Q: The target is an RHS repeat protein from Alphaproteobacteria.

Target sequence: MSIGNVIQQDSLVYVYDEKGRQTAAFDVGPKGRLVGHTSTTVSVRRGAFTYTYDEEGYRKGKIVAADAASG

Starting minibinder: MESVEELIDSFQRDFSKVINLVGKSKKKEYYKKTLKEFSEKREKEDDESEELKKSGKSSSELIRLLRELSKNLEKFLKEIEKD

Backbone model:
Amino acid sequence: MSIGNVIQQDSLVYVYDEKGRQTAAFDVGPKGRLVGHTSTTVSVRRGAFTYTYDEEGYRKGKIVAADAASG
Amino acid sequence: MESVEELIDSFQRDFSKVINLVGKSKKKEYYKKTLKEFSEKREKEDDESEELKKSGKSSSELIRLLRELSKNLEKFLKEIEKD
């Protein structure tokens, strides 16, 4: 499965495949902000960290947000 | 080997399943407030987890809260599946 599109509504992120079917959804919290996605990952900014989620919405890890552009 | 991180990860997996089911339903707006309440509680407990790592305080209260939240989520999931 490949991620076709990702959207955020409030604190929730919804993942769609290339046919537009919702394949996963996950919570990023009220302060989470969708940054973008690849074909297999979703990136969300929360505070000083950018969190990486897989296409099933499972959190893989986090990194320090190198740029202060968001904050 | 029951850790706060393991409980948080388990809850996130279950919550993602619930969010996915609600998003596919025609009652998405009806359940929106309840999903928001779970999201707010999860973020609070996630923040407390970070504080516990710094302070070295006991995690037993956080573990209790996470288990309670997971139990409430299971109850909510059963309600959605009936719809």
């Amino acid at each position: 499965m490949s991620i076709g599109n990702v959207i955020q509504q409030d604190s929730l992120v919804y993942v769609y495949d290339e046919k537009g079917r919702q394949t996963a959804a996950f919570d990023v919290g009220p302060k989470g902000r969708l940054v973008g996605h690849t074909s297999t990952t979703v990136s969300v900014r929360r505070g000083a960290f950018t969190y990486t989620y897989d296409e099933e919405g499972y959190r893989k890890g986090k990194i320090v947000a190198a740029d202060a552009a968001s904050g | 080997m029951e850790s706060v991180e393991e409980l948080i990860d388990s809850f996130q997996r279950d919550f993602s399943k619930v969010i996915n089911l609600v998003g596919k339903s025609k009652k998405k707006e009806y359940y929106k407030k309840t999903l928001k309440e779970f999201s707010e509680k999860r973020e609070k407990e996630d923040d407390e987890s970070e504080e516990l790592k710094k302070s070295g305080k006991s995690s037993s209260e956080l573990i209790r809260l996470l288990r309670e939240l997971s139990k409430n989520l299971e109850k909510f999931l059963k309600e959605i599946e009936k719809d």

A: Every structure and outcome here reflects a computed prediction of the interface, not a measurement.

Q: Round 1 makes N20→F and D46→I in the binder. N20 hydrogen-bonds to target Q22 and rests against A24, while D46 forms a salt bridge with target R46. What happens?

A: The pair is predicted to destabilize the complex greatly, leaving no reliable placement for the binder. Lost polar contacts may matter, or isoleucine's branched side chain may suit helix 2 poorly. The starting design remains the baseline.

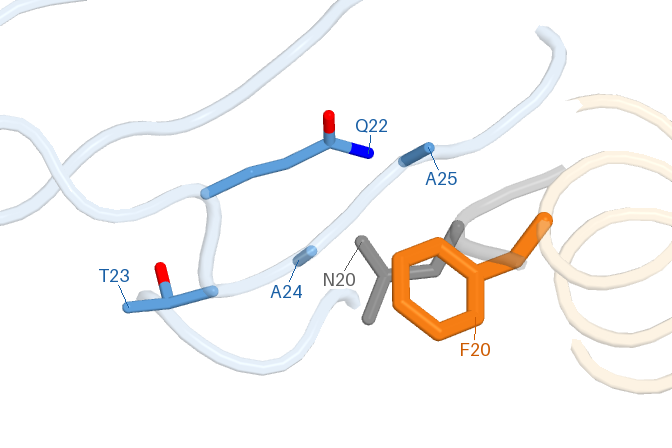
Binder N20→F beside target Q22, T23 and A24, with the old side chain gray, the new one orange and target residues blue. Dashes in these pictures mark polar contacts in a single prediction; the text follows the consensus of the predictions, so the two can differ.

Q: Round 2 tries R42→K and E43→S in helix 2. R42 pairs with target D27 but lies near the like-charged R59, and E43 leans on target P30 and R46.

A: Predicted stability is about unchanged, so the baseline stays. K42 only grazes target D27, S43 keeps the P30 contact, and binder S16 loses its hydrogen bond to the backbone of target A25. Less repulsion may offset the lost attractions.

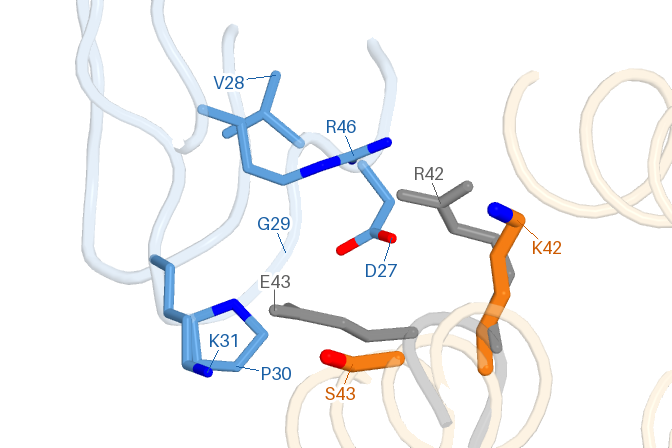
Binder R42→K and E43→S near target D27, P30 and R46.

Q: Round 3 combines N20→F and R42→K with K24→Q. Like N20, K24 sits in helix 1 and touches target Q22.

A: This set is predicted to stabilize the complex and becomes the baseline. F20 keeps a backbone hydrogen bond to target Q22 and lies along Q22, T23 and A24. Q24 still meets target Q22, and K42 hardly reaches D27. An aromatic ring covering the strand plausibly helps, though no change is isolated.

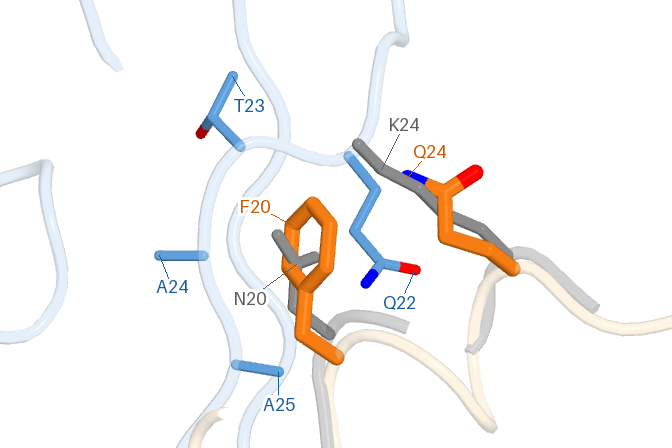
Binder N20→F and K24→Q along target Q22 to A25.

Q: Round 4 makes Q24→K and D46→L. Q24 rests on target Q22, and D46 now just brushes target R46.

A: The complex is predicted to be about as stable, and neither change is kept. Both new residues make much the same contacts as the old, and binder K42 gains a salt bridge with target D27. These positions seem to allow some variety.

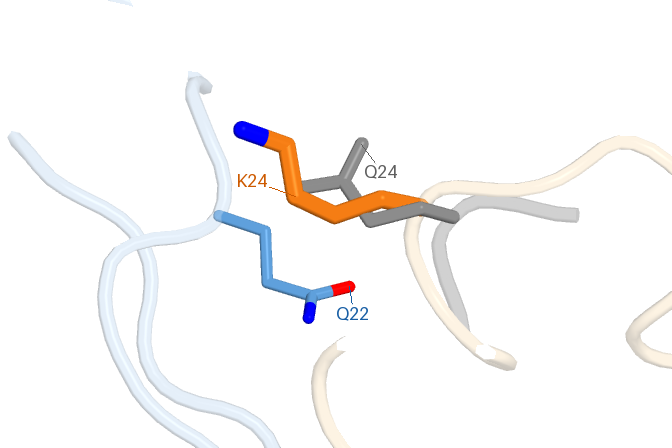
Binder Q24→K beside target Q22.

Q: What about Q24→S with L35→S in round 5? Q24 touches target Q22, and L35, in helix 2, sits against target L12.

A: They are predicted to destabilize the complex severely, and no dependable pose emerges. Serine lacks leucine's hydrophobic bulk and favors helices less, which may be the cause, though position 24 could contribute.

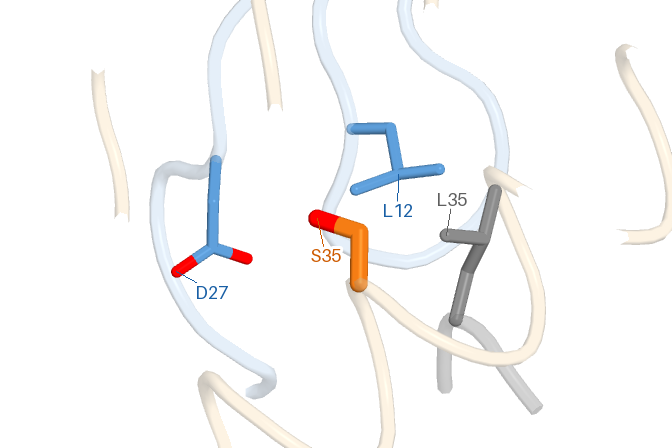
Binder L35→S near target L12 and D27, overlaid on the earlier design's pose.

Q: Round 6 is S16→A alone. S16, in helix 1, makes only glancing contact with target A25 and F26.

A: It is predicted to destabilize the complex and is dropped. A16 settles against target F26, a reasonable place for a methyl group, so the contacts don't explain the result.

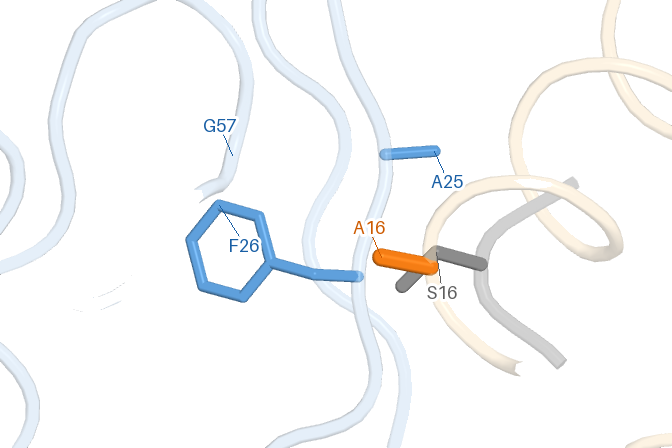
Binder S16→A near target A25, F26 and G57.

Q: Round 7 makes F15→I in helix 1, where the ring lies against target D27.

A: A large destabilization is predicted, with the binder's position left uncertain. Isoleucine is also hydrophobic, so the ring's size and flat shape probably matter, either at the interface or within the binder's fold.

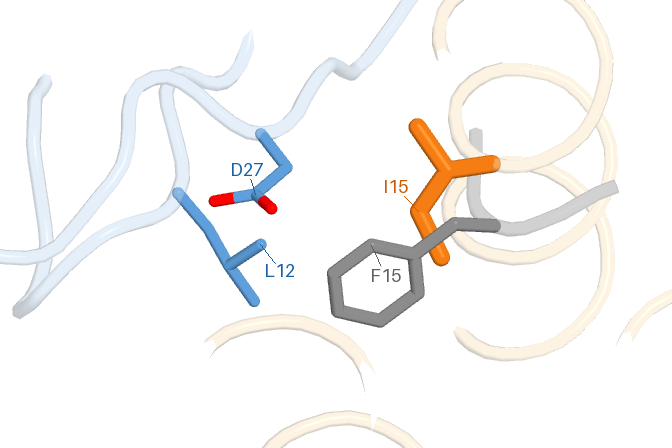
Binder F15→I near target L12 and D27.

Q: Round 8 pairs G23→S with E43→D. G23, in helix 1, scarcely reaches target Y14 and Q22, while E43 lies against target P30 and K31.

A: Together they are predicted to stabilize the complex, and both enter the baseline. S23 hydrogen-bonds to target Q22. D43 stays on target P30, forms salt bridges with K31 and R46, and adds a backbone hydrogen bond to R46. The new hydroxyl and shorter acid appear to outweigh the contacts that binder I19 and K28 lose with target Y14, and F20's lost hydrogen bond.

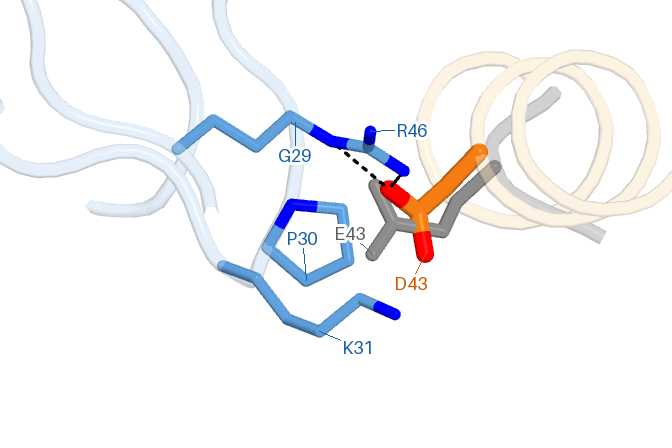
Binder E43→D among target P30, K31 and R46.

Q: Round 9 brings R13→F, I19→M and K32→R. R13 rests on target Y58, I19 nestles among target L12, A25, F26 and D27, and K32 skims target D10.

A: The trio is predicted to destabilize the complex sharply and yields no trustworthy pose. Disturbing the close fit of I19 is a plausible cause, but the effects can't be separated.

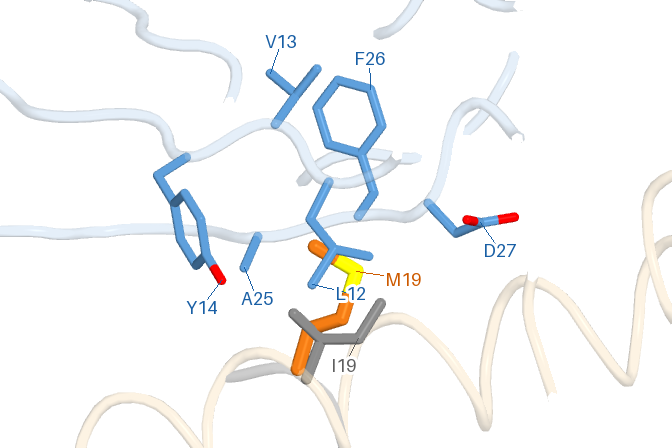
Binder I19→M near target L12, A25, F26 and D27, overlaid on the earlier design's pose.

Q: Round 10 tests D43→S, replacing the acid that touches target P30 and pairs with K31 and R46.

A: Predicted stability holds about level, and the baseline keeps D43. S43 retains only the contact with target P30. The salt bridges therefore seem dispensable here, which hints that S23 matters more in round 8.

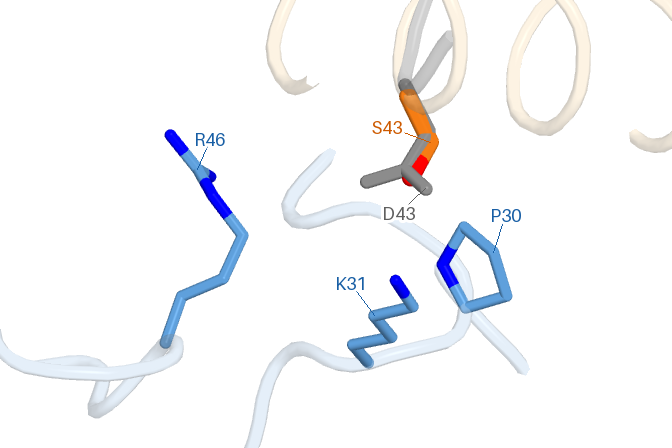
Binder D43→S near target P30, K31 and R46.

Q: Round 11 makes I8→T, F15→S and E50→M. I8 grazes target R59, F15 covers target D27, and E50 forms a salt bridge with target K62.

A: These are predicted to destabilize the complex greatly, with no credible binding arrangement. Losing the F15 ring may be enough, as round 7 suggests, and removing the charge at 50 could add to the cost.

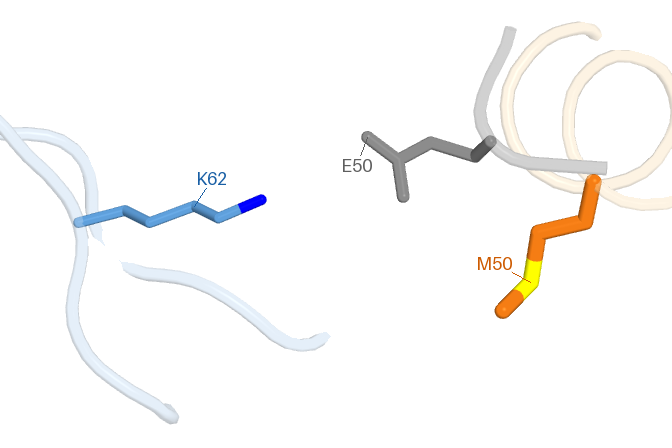
Binder E50→M beside target K62, overlaid on the earlier design's pose.

Q: Round 12 tries Q24→N and L35→G. Q24 now only brushes target Q22, and L35 still meets target L12.

A: The prediction is a severe destabilization, again without a settled pose. Glycine removes the side chain and tends to loosen helices. This echoes round 5, although both rounds also alter position 24.

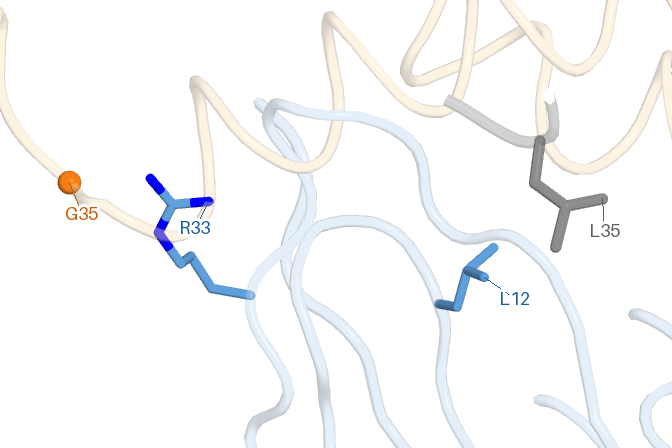
Binder L35→G near target L12 and R33, overlaid on the earlier design's pose.

Q: And I19→L, F20→A and L35→I in round 13? I19 and L35 share target L12, I19 also meets target A25 to D27, and F20 spans target Q22 to A24.

A: They are predicted to destabilize the complex heavily, and no new contacts can be trusted. Alanine gives up the ring's broad surface, while swapping leucine and isoleucine moves a branch point. Any of these could spoil the fit.

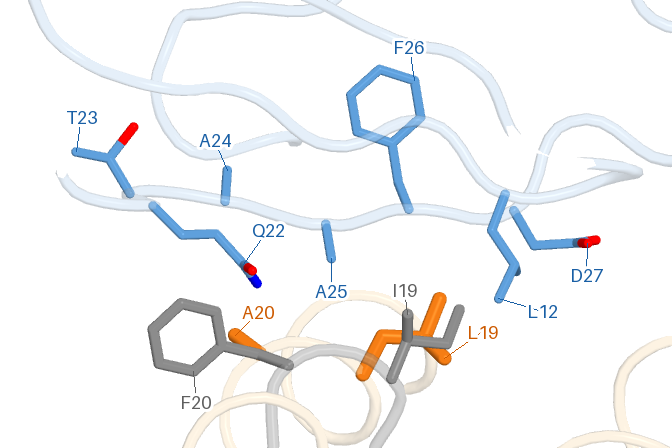
Binder I19→L and F20→A near target L12 and Q22 to D27.

Q: Round 14 makes Q24→N and D43→E. Q24 lightly touches target Q22, while D43 engages target P30, K31 and R46.

A: This pair is predicted to destabilize the complex and is set aside. N24 has no lasting target contact. E43 lies against target P30 and K31 and hydrogen-bonds to the K31 backbone, but forms no salt bridges, and binder D47 loses its own with K31. Since serine is tolerated at 43, the extra length or the change at 24 may matter more than D43's lost bridges.

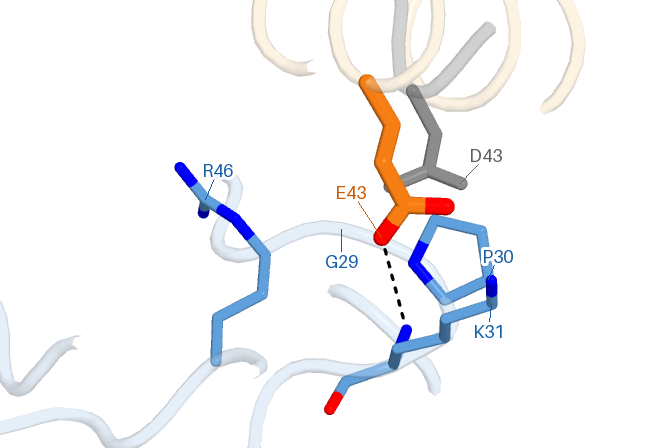
Binder D43→E near target P30, K31 and R46.

Q: Round 15 returns to S16→A. In the current baseline, S16 rests against target F26.

A: Here it is predicted to stabilize the complex, and it joins the baseline. A16 touches both target F26 and Y58. Binder Q12 trades its hydrogen bond to the backbone of target D27 for bonds to the G57 and R59 backbones, and meets Y58, while binder L35 leaves target L12. Given round 6, the methyl seems to help only with S23 and D43 in place, perhaps because helix 1 sits differently.

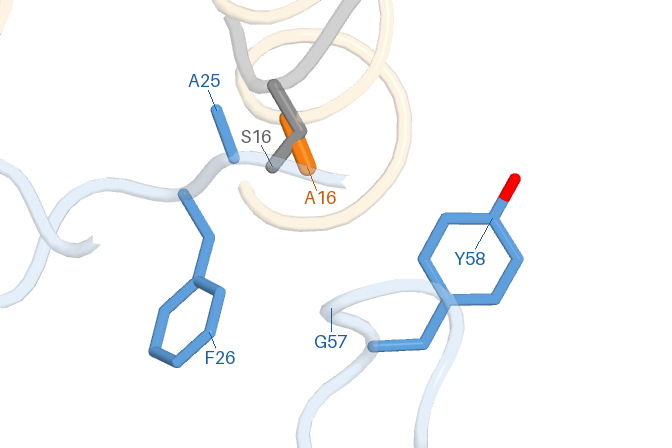
Binder S16→A near target F26, G57 and Y58.

Q: Round 16 pairs Q12→H with E50→D. Q12 bonds to the backbones of target G57 and R59 and lies against Y58 and R59, while E50 pairs with target K62.

A: A large destabilization is predicted. H12 keeps only a contact with target R59, whereas D50 bridges to target R46 and K62 and touches F49. The likelier cause is that histidine can't reproduce glutamine's hydrogen bonds, though the changes aren't separated.

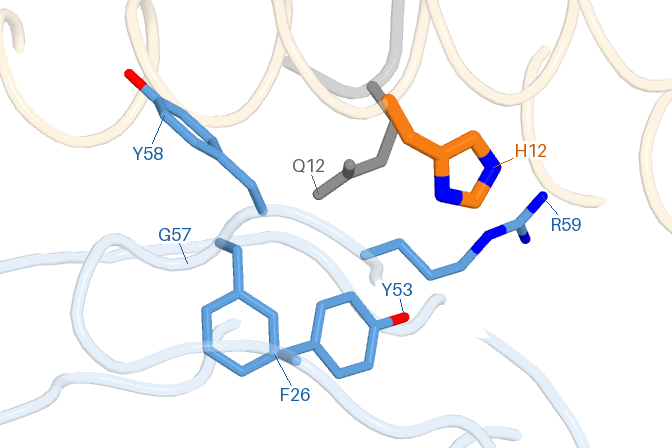
Binder Q12→H near target G57, Y58 and R59.

Q: Round 17 makes E50→Y alone, at that same partner of target K62.

A: It is predicted to destabilize the complex, so E50 stays. Y50 rests on target F49 without the salt bridge, and binder Q12 loses its hold on target Y58 and R59. Binder E5 picks up K62, but apparently that doesn't compensate.

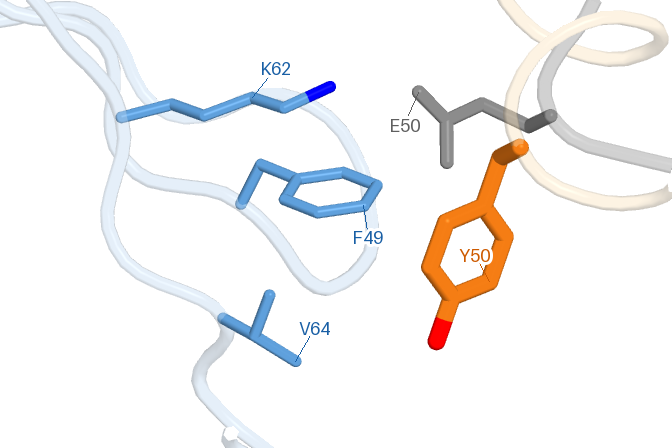
Binder E50→Y near target F49, K62 and V64.

Q: Round 18 combines K27→R, D43→S and S60→D. K27, in a loop, and S60, in helix 3, have no regular target partner. D43 contacts target P30 and R46.

A: The combination is predicted to destabilize the complex greatly. R27 and D60 find no steady partner either, while S43 touches target P30 and hydrogen-bonds to R46. Binder Q12 no longer rests on target Y58 and R59, and Q24 loses a hydrogen bond to target Q22. Contacts at the changed sites don't explain so large an effect, which may be indirect.

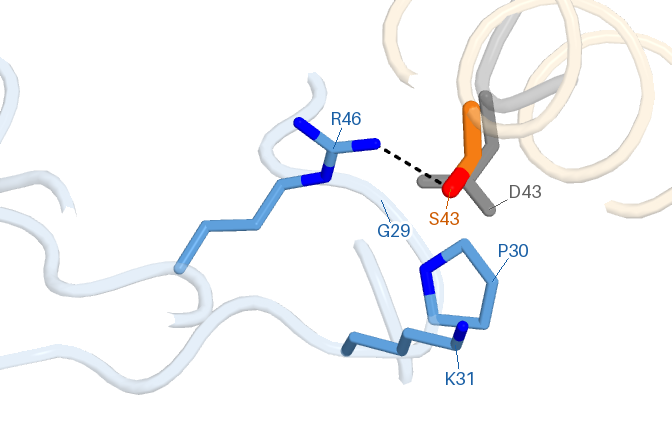
Binder D43→S beside target G29, P30, K31 and R46.

Q: Round 19 makes E45→Y, at a helix 2 position with no consistent target contact.

A: It is predicted to destabilize the complex severely, leaving no reliable pose. Interface contacts offer no explanation, but glutamate may support the binder's own helix.

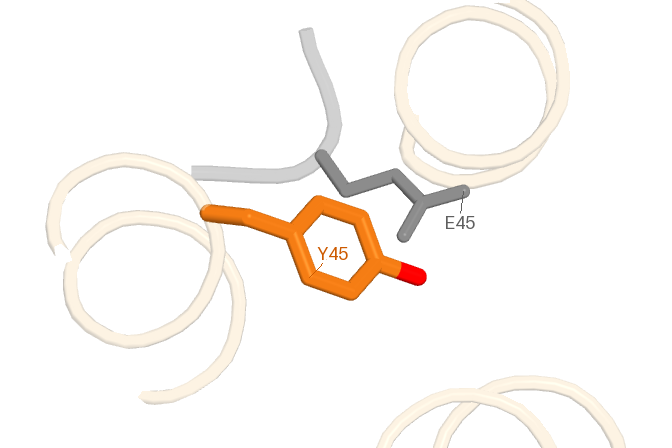
Binder E45→Y overlaid on the earlier design's pose, with no target residue close enough to draw.

Q: Which design comes out best overall?

A: The baseline from round 15, carrying S16→A, N20→F, G23→S, K24→Q, R42→K and E43→D. Its complex is predicted to be far more stable than the starting one.

Final sequence: MESVEELIDSFQRDFAKVIFLVSQSKKKEYYKKTLKEFSEKKDKEDDESEELKKSGKSSSELIRLLRELSKNLEKFLKEIEKD

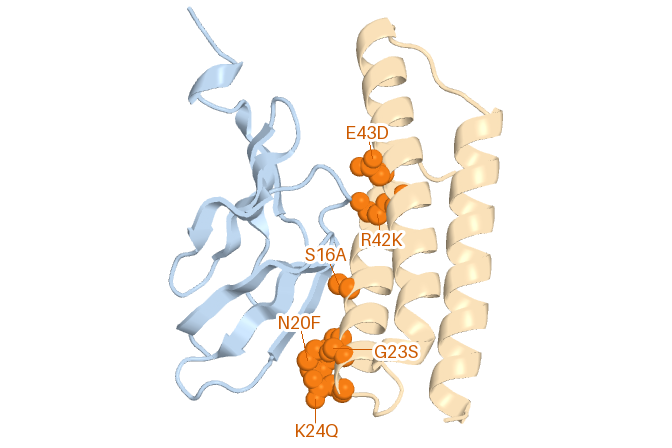
The whole final complex, with the target pale blue, the binder pale orange and side chains that differ from the start as orange spheres.

Q: What does this target want from a binder?

A: In helix 1, the predictions favor closely fitting hydrophobic side chains against the target's strands: F15 on D27, I19 among L12 and A25 to D27, and F20 along Q22 to A24. Small A16 suits target F26 and Y58, though only in the later setting. Neutral polar groups flank this patch, with binder Q12 bonding to the backbones of target G57 and R59, and binder S23 and Q24 to target Q22.

In helix 2, they favor acids facing the target's basic residues, with E50 at K62 and D47 at K31 and R46, although D47 is never varied. Binder position 43 seems to prefer a short side chain, with charge less important.

They disfavor replacing binder F15, putting tyrosine at 45 or 50, and the combinations that alter Q12, I19 or L35. Even positions away from the target call for caution, and each change is best judged in the design that will carry it.